Q: What surface of the target does this binder cover?

A: The target is a YciI family protein from Alicyclobacillus, and the binder, a nanobody, covers a mostly helical patch that mixes charged, aromatic and nonpolar side chains. All structures and binding outcomes here are computed, not measured.

Q: Here are the sequences, numbered sequentially along each chain rather than by an antibody scheme.

Target: MKHVALLTEGTQPACEGIVEEHRKYLTELRLKGLLASSGPFQNVTGGLLIYNVADFDAALEIIRHDPIIESGCRHFELYTWANQD

Starting binder: QVQLQESGGGLVQAGGSLRLSCTASGRTFSVDYMGWFRQAPGKEREFVATVFLLNSRTDYADSVKGRFTISRDNAKNTVYLQMNSLKPEDTAVYYCAARGLLKGNSPEDYDYWGQGTQVTVSS

Predicted complex (target, then binder):
């Protein structure tokens, strides 16, 4: 079971420093084994994050602490994914 | 298991400063928050400060905002509590505590505890 965050363009216009803080946060998540995969979309603003956590509420806590979400630079939708790999 | 080891307590005059340290060891991958509680004689254990280890975001009890600062040293699995402008009412045993995700800042929400260190602020 994985949890997937779909990031979309938010309402905050001044985001360049926040993107760097977001990347640092993702690095910390990878080091703890909490982030299975991540990447920006090439054709639209936003990206996809795939978390290694046991339940939806844990994933929700993680994404709400992401600098890019806290700042309003991105919105998110969060899904539980029964991946079959 | 996670073990927490505090240090830095002692006696200080009102208006003075102290810095407490807490080092975590053991299976620390289950620890997402580290923080401090305190307990004065005859009182319940109360929240002081916490830090979310993944992004260093901090939270403080209202009674210590502006006077106390929690910080961390990732290389040493250590958090610090810098206590400035100390008052006699800050006198307590200070406990380091740790928890995972999906909890709050009540004592019942923290899974791991240090032995406590005494801070005494004289007038």
């Amino acid at each position: 079971m994985k949890h997937v965050a779909l990031l979309t363009e938010g309402t905050q216009p001044a985001c360049e420093g926040i993107v760097e803080e977001h990347r640092k946060y993702l690095t910390e998540l990878r080091l703890k084994g909490l982030l299975a995969s991540s990447g920006p979309f090439q054709n639209v603003t936003g990206g996809l994050l795939i978390y290694n956590v046991a339940d939806f509420d844990a994933a929700l806590e993680i994404i709400r602490h992401d600098p890019i979400i806290e700042s309003g630079c991105r919105h998110f939708e969060l899904y539980t994914w029964a991946n079959q790999d | 298991q996670v073990q927490l080891q505090e240090s830095g307590g002692g006696l200080v005059q009102a208006g003075g400063s102290l810095r407490l340290s807490c080092t975590a060891s053991g299976r620390t991958f289950s620890v997402d928050y580290m923080g401090w509680f305190r307990q004065a004689p005859g009182k319940e254990r109360e929240f002081v400060a916490t830090v979310f280890l993944l992004n260093s975001r901090t939270d403080y009890a209202d009674s210590v905002k502006g006077r106390f600062t929690i910080s961390r040293d990732n290389a040493k699995n250590t958090v610090y509590l810098q206590m400035n402008s100390l008052k006699p009412e800050d006198t307590a045993v200070y406990y380091c505590a740790a928890r995972g995700l999906l909890k709050g800042n009540s004592p019942e929400d923290y899974d791991y505890w240090g032995q406590g260190t005494q801070v005494t602020v004289s007038s």

The first trial is L54I/L102K. The binder's L54, in CDR2, rests against target Y25, E28, L29 and K32. Its L102, in CDR3, lies on target D55, D57 and A58, with a backbone hydrogen bond to E61. Is binding enhanced?

A: No, predicted binding is diminished relative to the parent, meaning the best design so far. No reliable pose emerges, and neither mutation can be singled out.

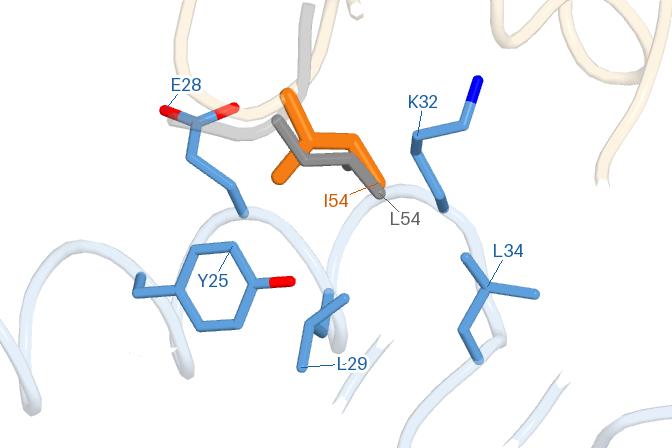
L54I is shown near target Y25, E28, L29 and K32, with the old side chain gray, the new one orange and target residues blue. These views use one predicted model apiece and draw its polar contacts as dashes; the text follows the consensus of the predictions, so the two can differ.

Q: What is the verdict on F29Y/L54F? It changes the same leucine along with CDR1's F29, whose backbone hydrogen-bonds to target K32.

A: Strongly detrimental in the prediction, with no trustworthy placement. A rigid ring may fit poorly at 54, though F29Y could contribute.

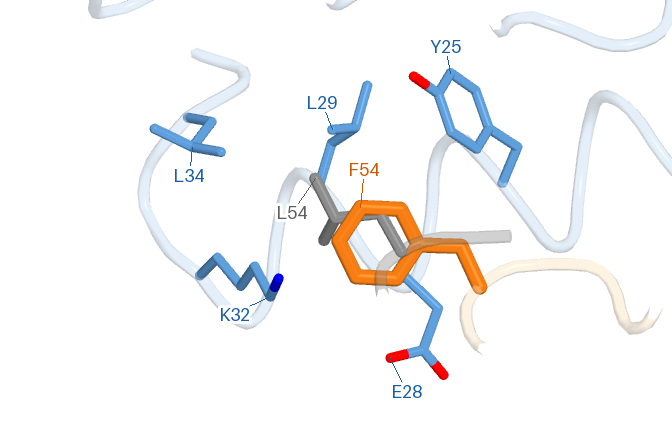
L54F is shown with target Y25, E28, L29 and K32.

Q: What would you anticipate from L102F alone, replacing the leucine that lies on target D55, D57 and A58?

A: A large decline in predicted binding. The pose is uncertain, but phenylalanine is also hydrophobic, so its size or shape is the likely problem.

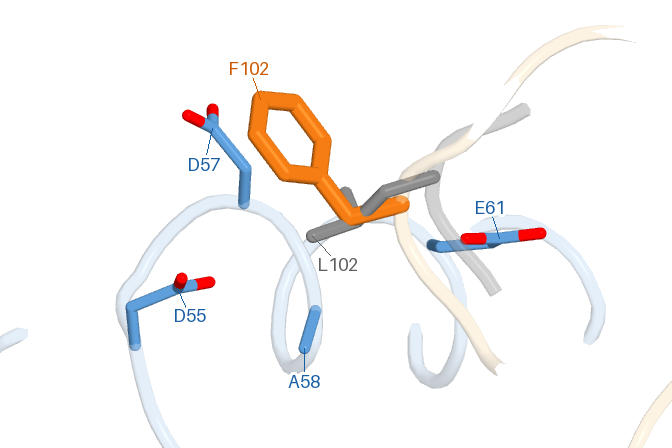
L102F is shown with target D55, D57, A58 and E61.

Q: How does F29V/D32W/Y33S stack up against the parent? In CDR1, F29's backbone bonds to target K32, D32 forms a salt bridge with that lysine, and Y33 hydrogen-bonds to target E61.

A: Far behind it as modelled, without a dependable pose. Removing both the acid and the tyrosine plausibly costs their polar contacts.

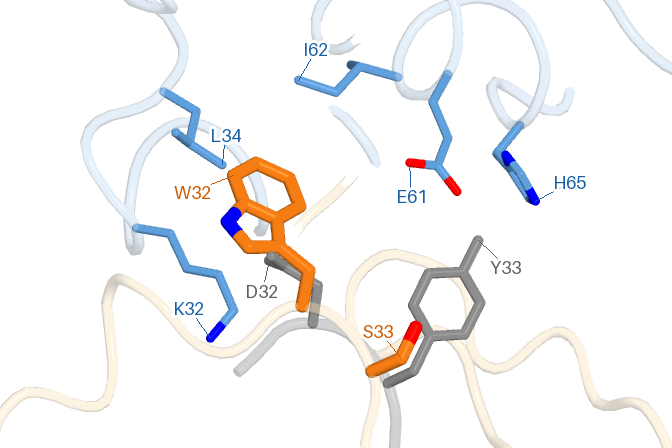
D32W and Y33S are shown with target K32, E61 and H65.

Q: Does N55T damage binding? The binder's N55, in CDR2, touches target Y25 and H65 and hydrogen-bonds to the H65 backbone.

A: It does; predicted binding suffers, and the placement is unclear. The shorter threonine may miss a hydrogen bond that matters in this parent.

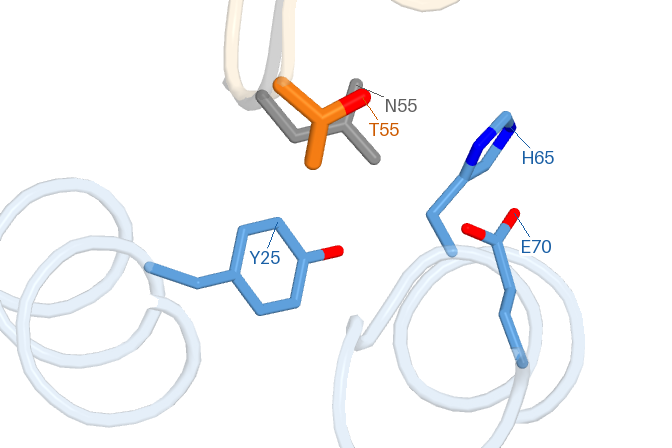
N55T is shown with target Y25, H65 and E70.

Q: Does L54A improve complementarity where the leucine meets target Y25, E28, L29 and K32?

A: No, computed binding worsens sharply, and no pose is convincing. Alanine is probably too small to cover the tyrosine ring and the nonpolar parts of its neighbours.

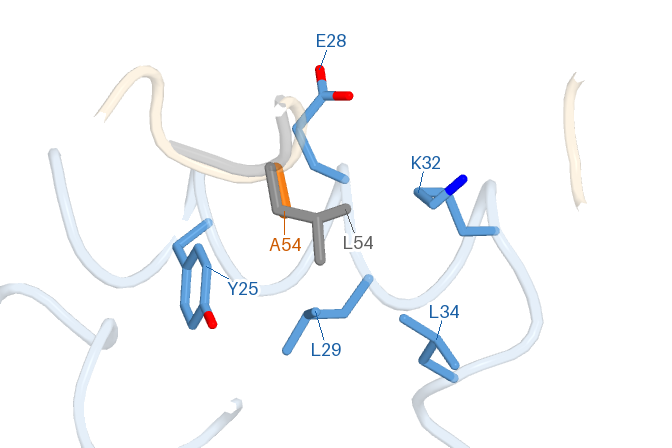
L54A is shown with target Y25, E28, L29 and K32.

Q: Is binding enhanced by L54M, at that same patch?

A: No, it is predicted to be essentially unaltered, so the parent stays. Methionine keeps leucine's contacts and reaches target L34, while binder K76 gains a salt bridge to target E28. A flexible hydrophobic chain seems an adequate substitute, but the extra contacts bring no clear gain.

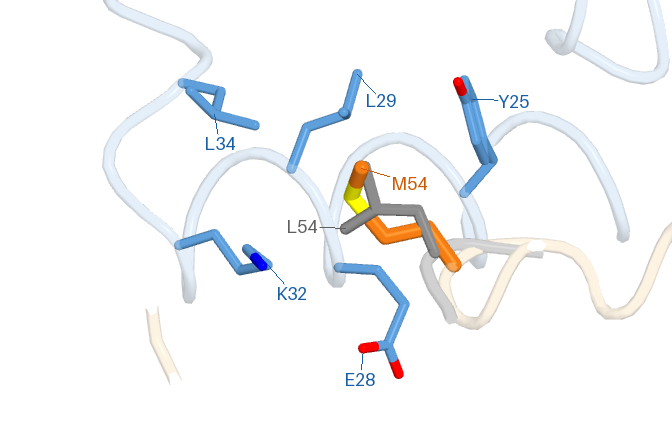
L54M is shown with target Y25, E28, L29, K32 and L34.

Q: What is the verdict on F29V/F52Y? The binder's F29 meets target K32 through its backbone, and F52, in CDR2, sits against target H65.

A: Detrimental, according to the prediction. There is no reliable pose to explain why, and either mutation could be responsible.

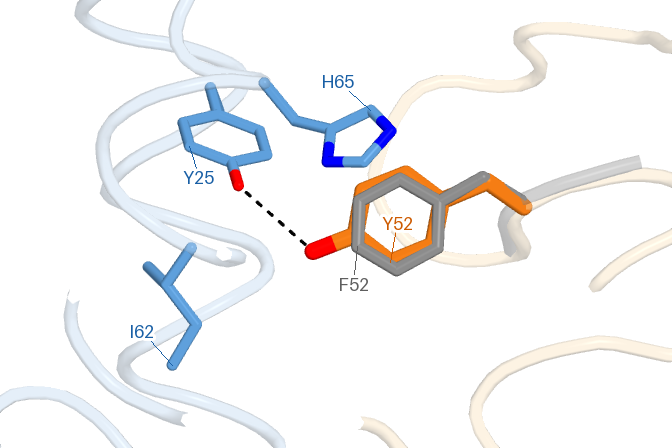
F52Y is shown with target Y25, I62 and H65.

Q: What would you expect from F29V/L54A/L102F? These residues contact target K32, the Y25 patch and the area around A58, respectively.

A: A steep decline in modelled binding, with the placement unresolved. L54A and L102F each do badly alone, which probably accounts for it.

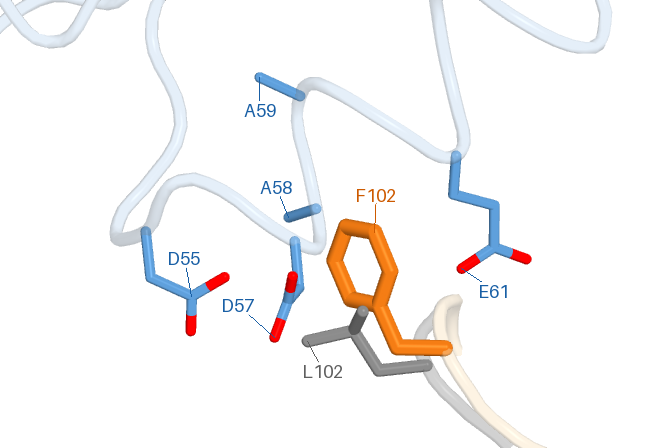
L102F is laid onto the earlier design's pose beside target D55, D57, A58 and E61.

Q: How does Y33D/F52I/R57N compare with the parent? The binder's Y33 bonds to target E61, F52 touches target H65, and CDR2's R57 forms a salt bridge with target E70.

A: It is predicted to fall far behind, and has no credible pose. An aspartate near target E61 may be repelled, while the other mutations remove a ring and a complementary charge.

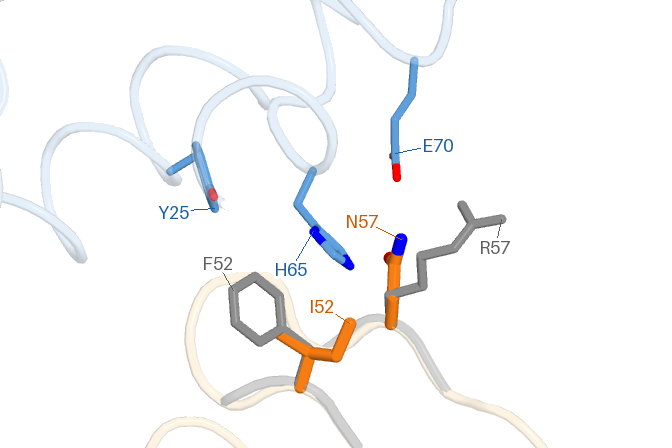
F52I and R57N are laid onto the earlier design's pose beside target Y25, H65 and E70.

Q: Does F29N/D32E damage binding? Both residues engage target K32, F29 by its backbone and D32 by a salt bridge.

A: It doesn't; predicted binding improves, and this becomes the parent. The binder's N29 keeps the backbone bond, and E32 keeps the salt bridge while also packing against the lysine. Glutamate's extra reach may help, though its effect is not separated from that of F29N.

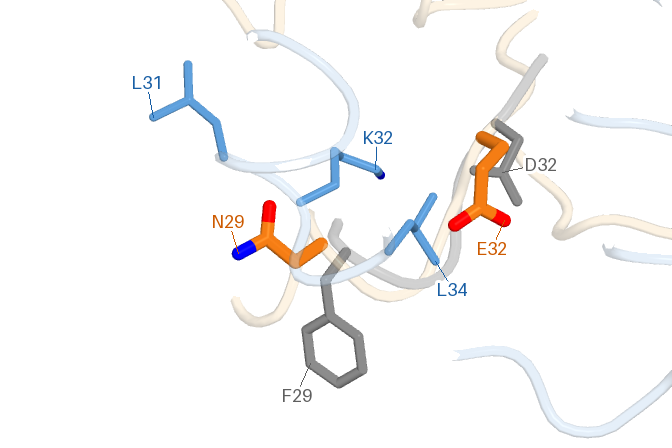
F29N and D32E are shown with target L31, K32 and L34.

Q: Does R57A, replacing the arginine paired with target E70, improve complementarity?

A: No, modelled binding worsens. Alanine only grazes target H65, and binder L101 loses its contact with target A58. The missing salt bridge is the likely cost.

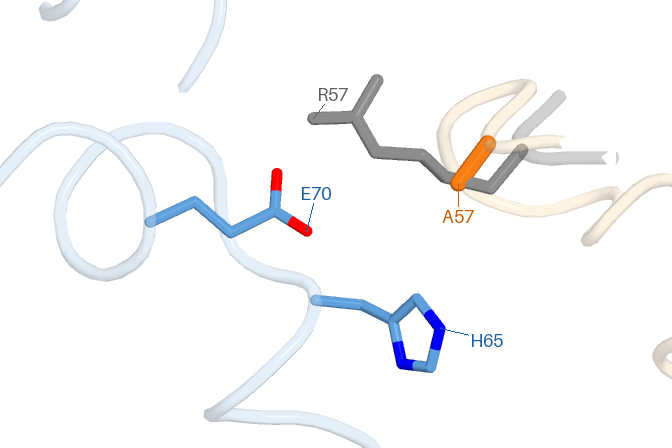
R57A is shown with target H65 and E70.

Q: Is binding enhanced by F52N/L54G/L101E? In this parent, F52 touches target Y25 and H65, L54 touches target Y25, E28 and K32, and CDR3's L101 lies on target A58, E61 and I62.

A: No, it is predicted to be greatly diminished, with no settled pose. The mutations probably strip away hydrophobic packing and bring an acid close to target E61.

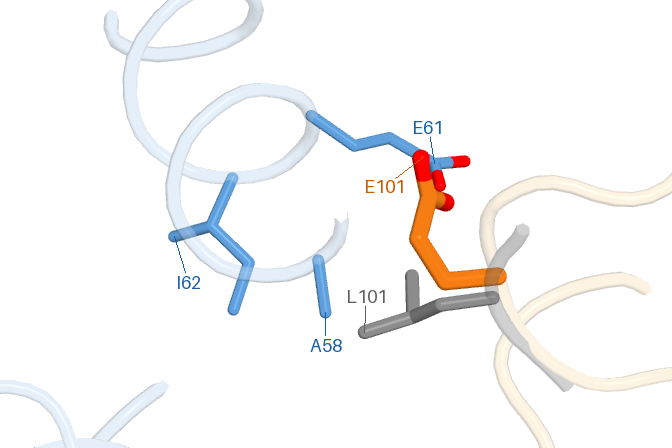
L101E is laid onto the earlier design's pose beside target A58, E61 and I62.

Q: What is the verdict on Y33K/L54V/N55H? The binder's Y33 touches and bonds to target E61, L54 covers the target's Y25 patch, and N55 contacts target Y25 and H65.

A: Severely detrimental as computed, and the new contacts cannot be trusted. Valine may be too short at 54, but the other mutations could matter as much.

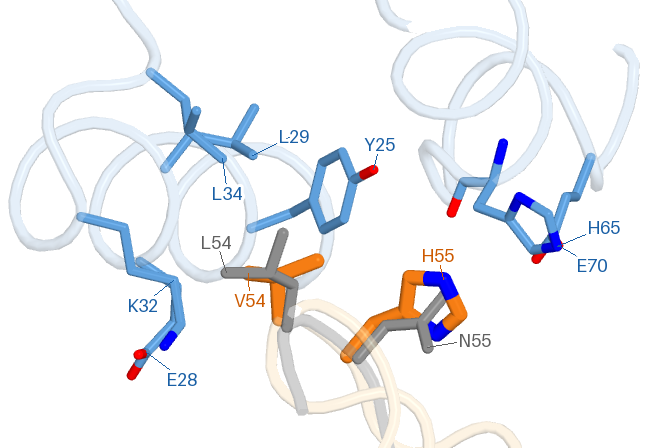
L54V and N55H are shown with target Y25, E28, K32 and H65.

Q: What would you anticipate from V31I/N55T/K103G? CDR1's V31 makes a backbone bond to target K32, N55 touches target Y25 and bonds to the H65 backbone, and CDR3's K103 has no consistent target contact.

A: An improvement in predicted binding, so all three carry forward. The binder's I31 keeps the backbone bond, T55 touches only target Y25, and G103 still lacks a steady contact. Binder Y33 gains a hydrogen bond to target H65, while L54, L101 and L102 lose contact with target E28, A58 and D55, respectively. Since N55T alone hurts the starting design, the accompanying mutations or the changed parent probably make the difference; the contacts do not settle which.

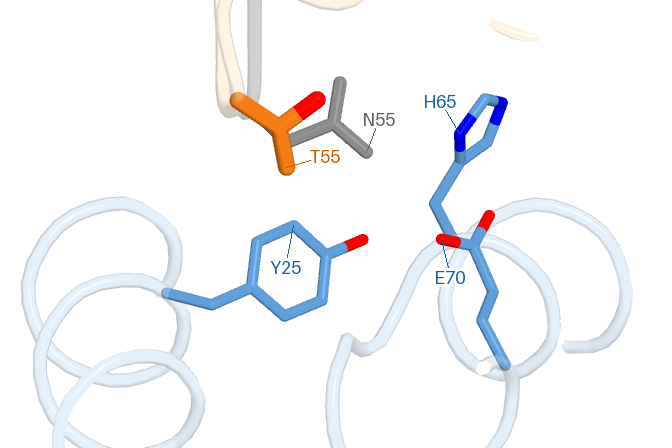
N55T is shown with target Y25, H65 and E70.

Q: How does T28W/N29S/L54Y stack up against this parent? The binder's T28, in CDR1, brushes target K32, N29's backbone bonds to that lysine, and L54 rests on target Y25 and K32.

A: Far behind it in the prediction, with no dependable placement. As in the trial containing L54F, a ring at 54 may fit badly, although neither trial isolates it.

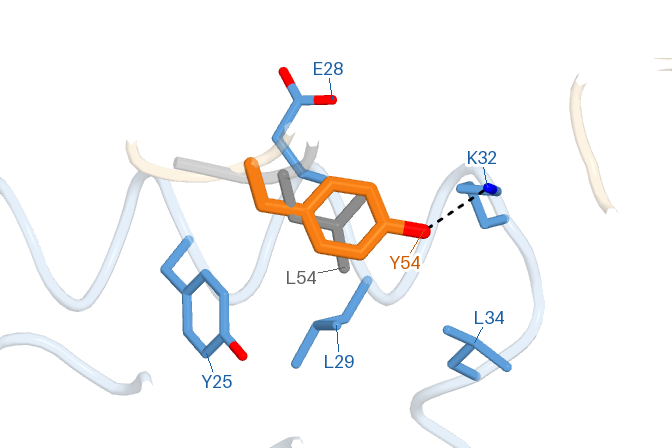
L54Y is shown with target Y25, E28, L29 and K32.

Q: Does E32L damage binding? The binder's glutamate lies against target K32 and forms a salt bridge with it.

A: It does; computed binding suffers. Leucine touches target K32 and L34, and the binder's L54, L101 and L102 pick up contacts. However, the salt bridge goes, binder N29 and L54 lose their hold on target K32, and binder Y33 loses its bond to target E61. Extra packing apparently cannot replace the charge pairing.

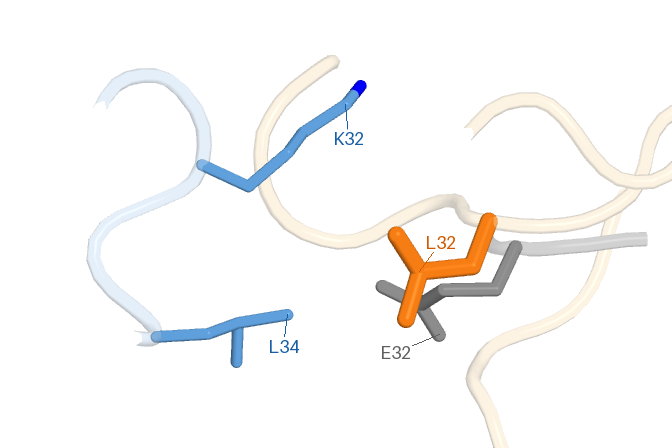
E32L is shown with target K32 and L34.

Q: Does F52Y alone improve complementarity where the phenylalanine meets target Y25 and H65?

A: Yes, predicted binding improves, and the mutation is kept. Tyrosine preserves the packing and adds a hydrogen bond to target Y25, the likely source of the gain. The earlier decline with F29V/F52Y may therefore reflect F29V or the different parent.

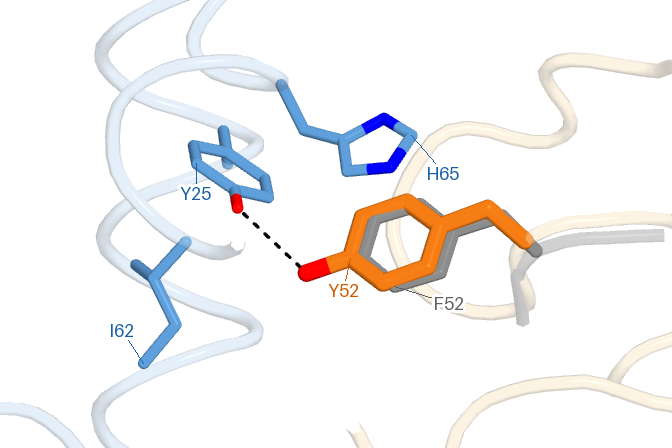
F52Y is shown with target Y25, I62 and H65.

Q: Which design is best overall?

A: The one carrying F29N/V31I/D32E/F52Y/N55T/K103G. Its predicted binding is far better than the starting binder's, with moderate confidence in the modelled interface.

Final binder: QVQLQESGGGLVQAGGSLRLSCTASGRTNSIEYMGWFRQAPGKEREFVATVYLLTSRTDYADSVKGRFTISRDNAKNTVYLQMNSLKPEDTAVYYCAARGLLGGNSPEDYDYWGQGTQVTVSS

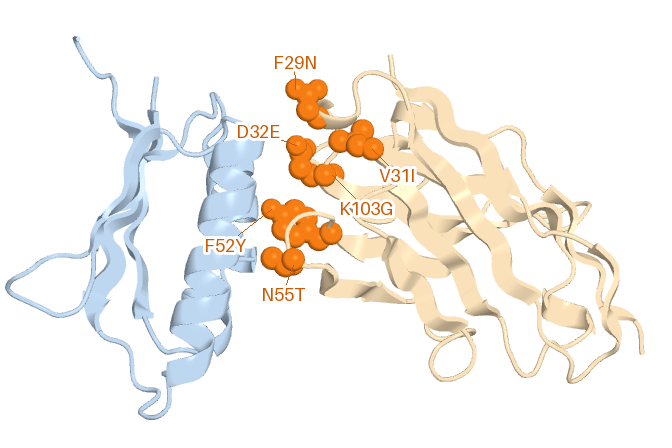
The whole final complex is shown with the target pale blue, the binder pale orange and side chains that differ from the start as orange spheres.

Q: What does this target want from a binder?

A: The predictions favor hydrophobic packing supported by matched charges and hydrogen bonds. In CDR1, that means glutamate at 32 and the backbone at 29 and 31 engaging target K32, with tyrosine at 33 bonding to target E61 and H65.

In CDR2, they favor tyrosine at 52 against target Y25 and H65, leucine or methionine at 54 on the target's Y25 patch, and arginine at 57 opposite target E70. Threonine at 55 depends on context. In CDR3, the leucines at 101 and 102 remain, covering the target helix around D57, A58, E61 and I62.

Single mutations argue against alanine at binder positions 54 or 57, phenylalanine at 102, and leucine in place of the acid at 32. Rings at 54 and acids facing target E61 also look unfavorable, though that evidence comes only from combined mutations.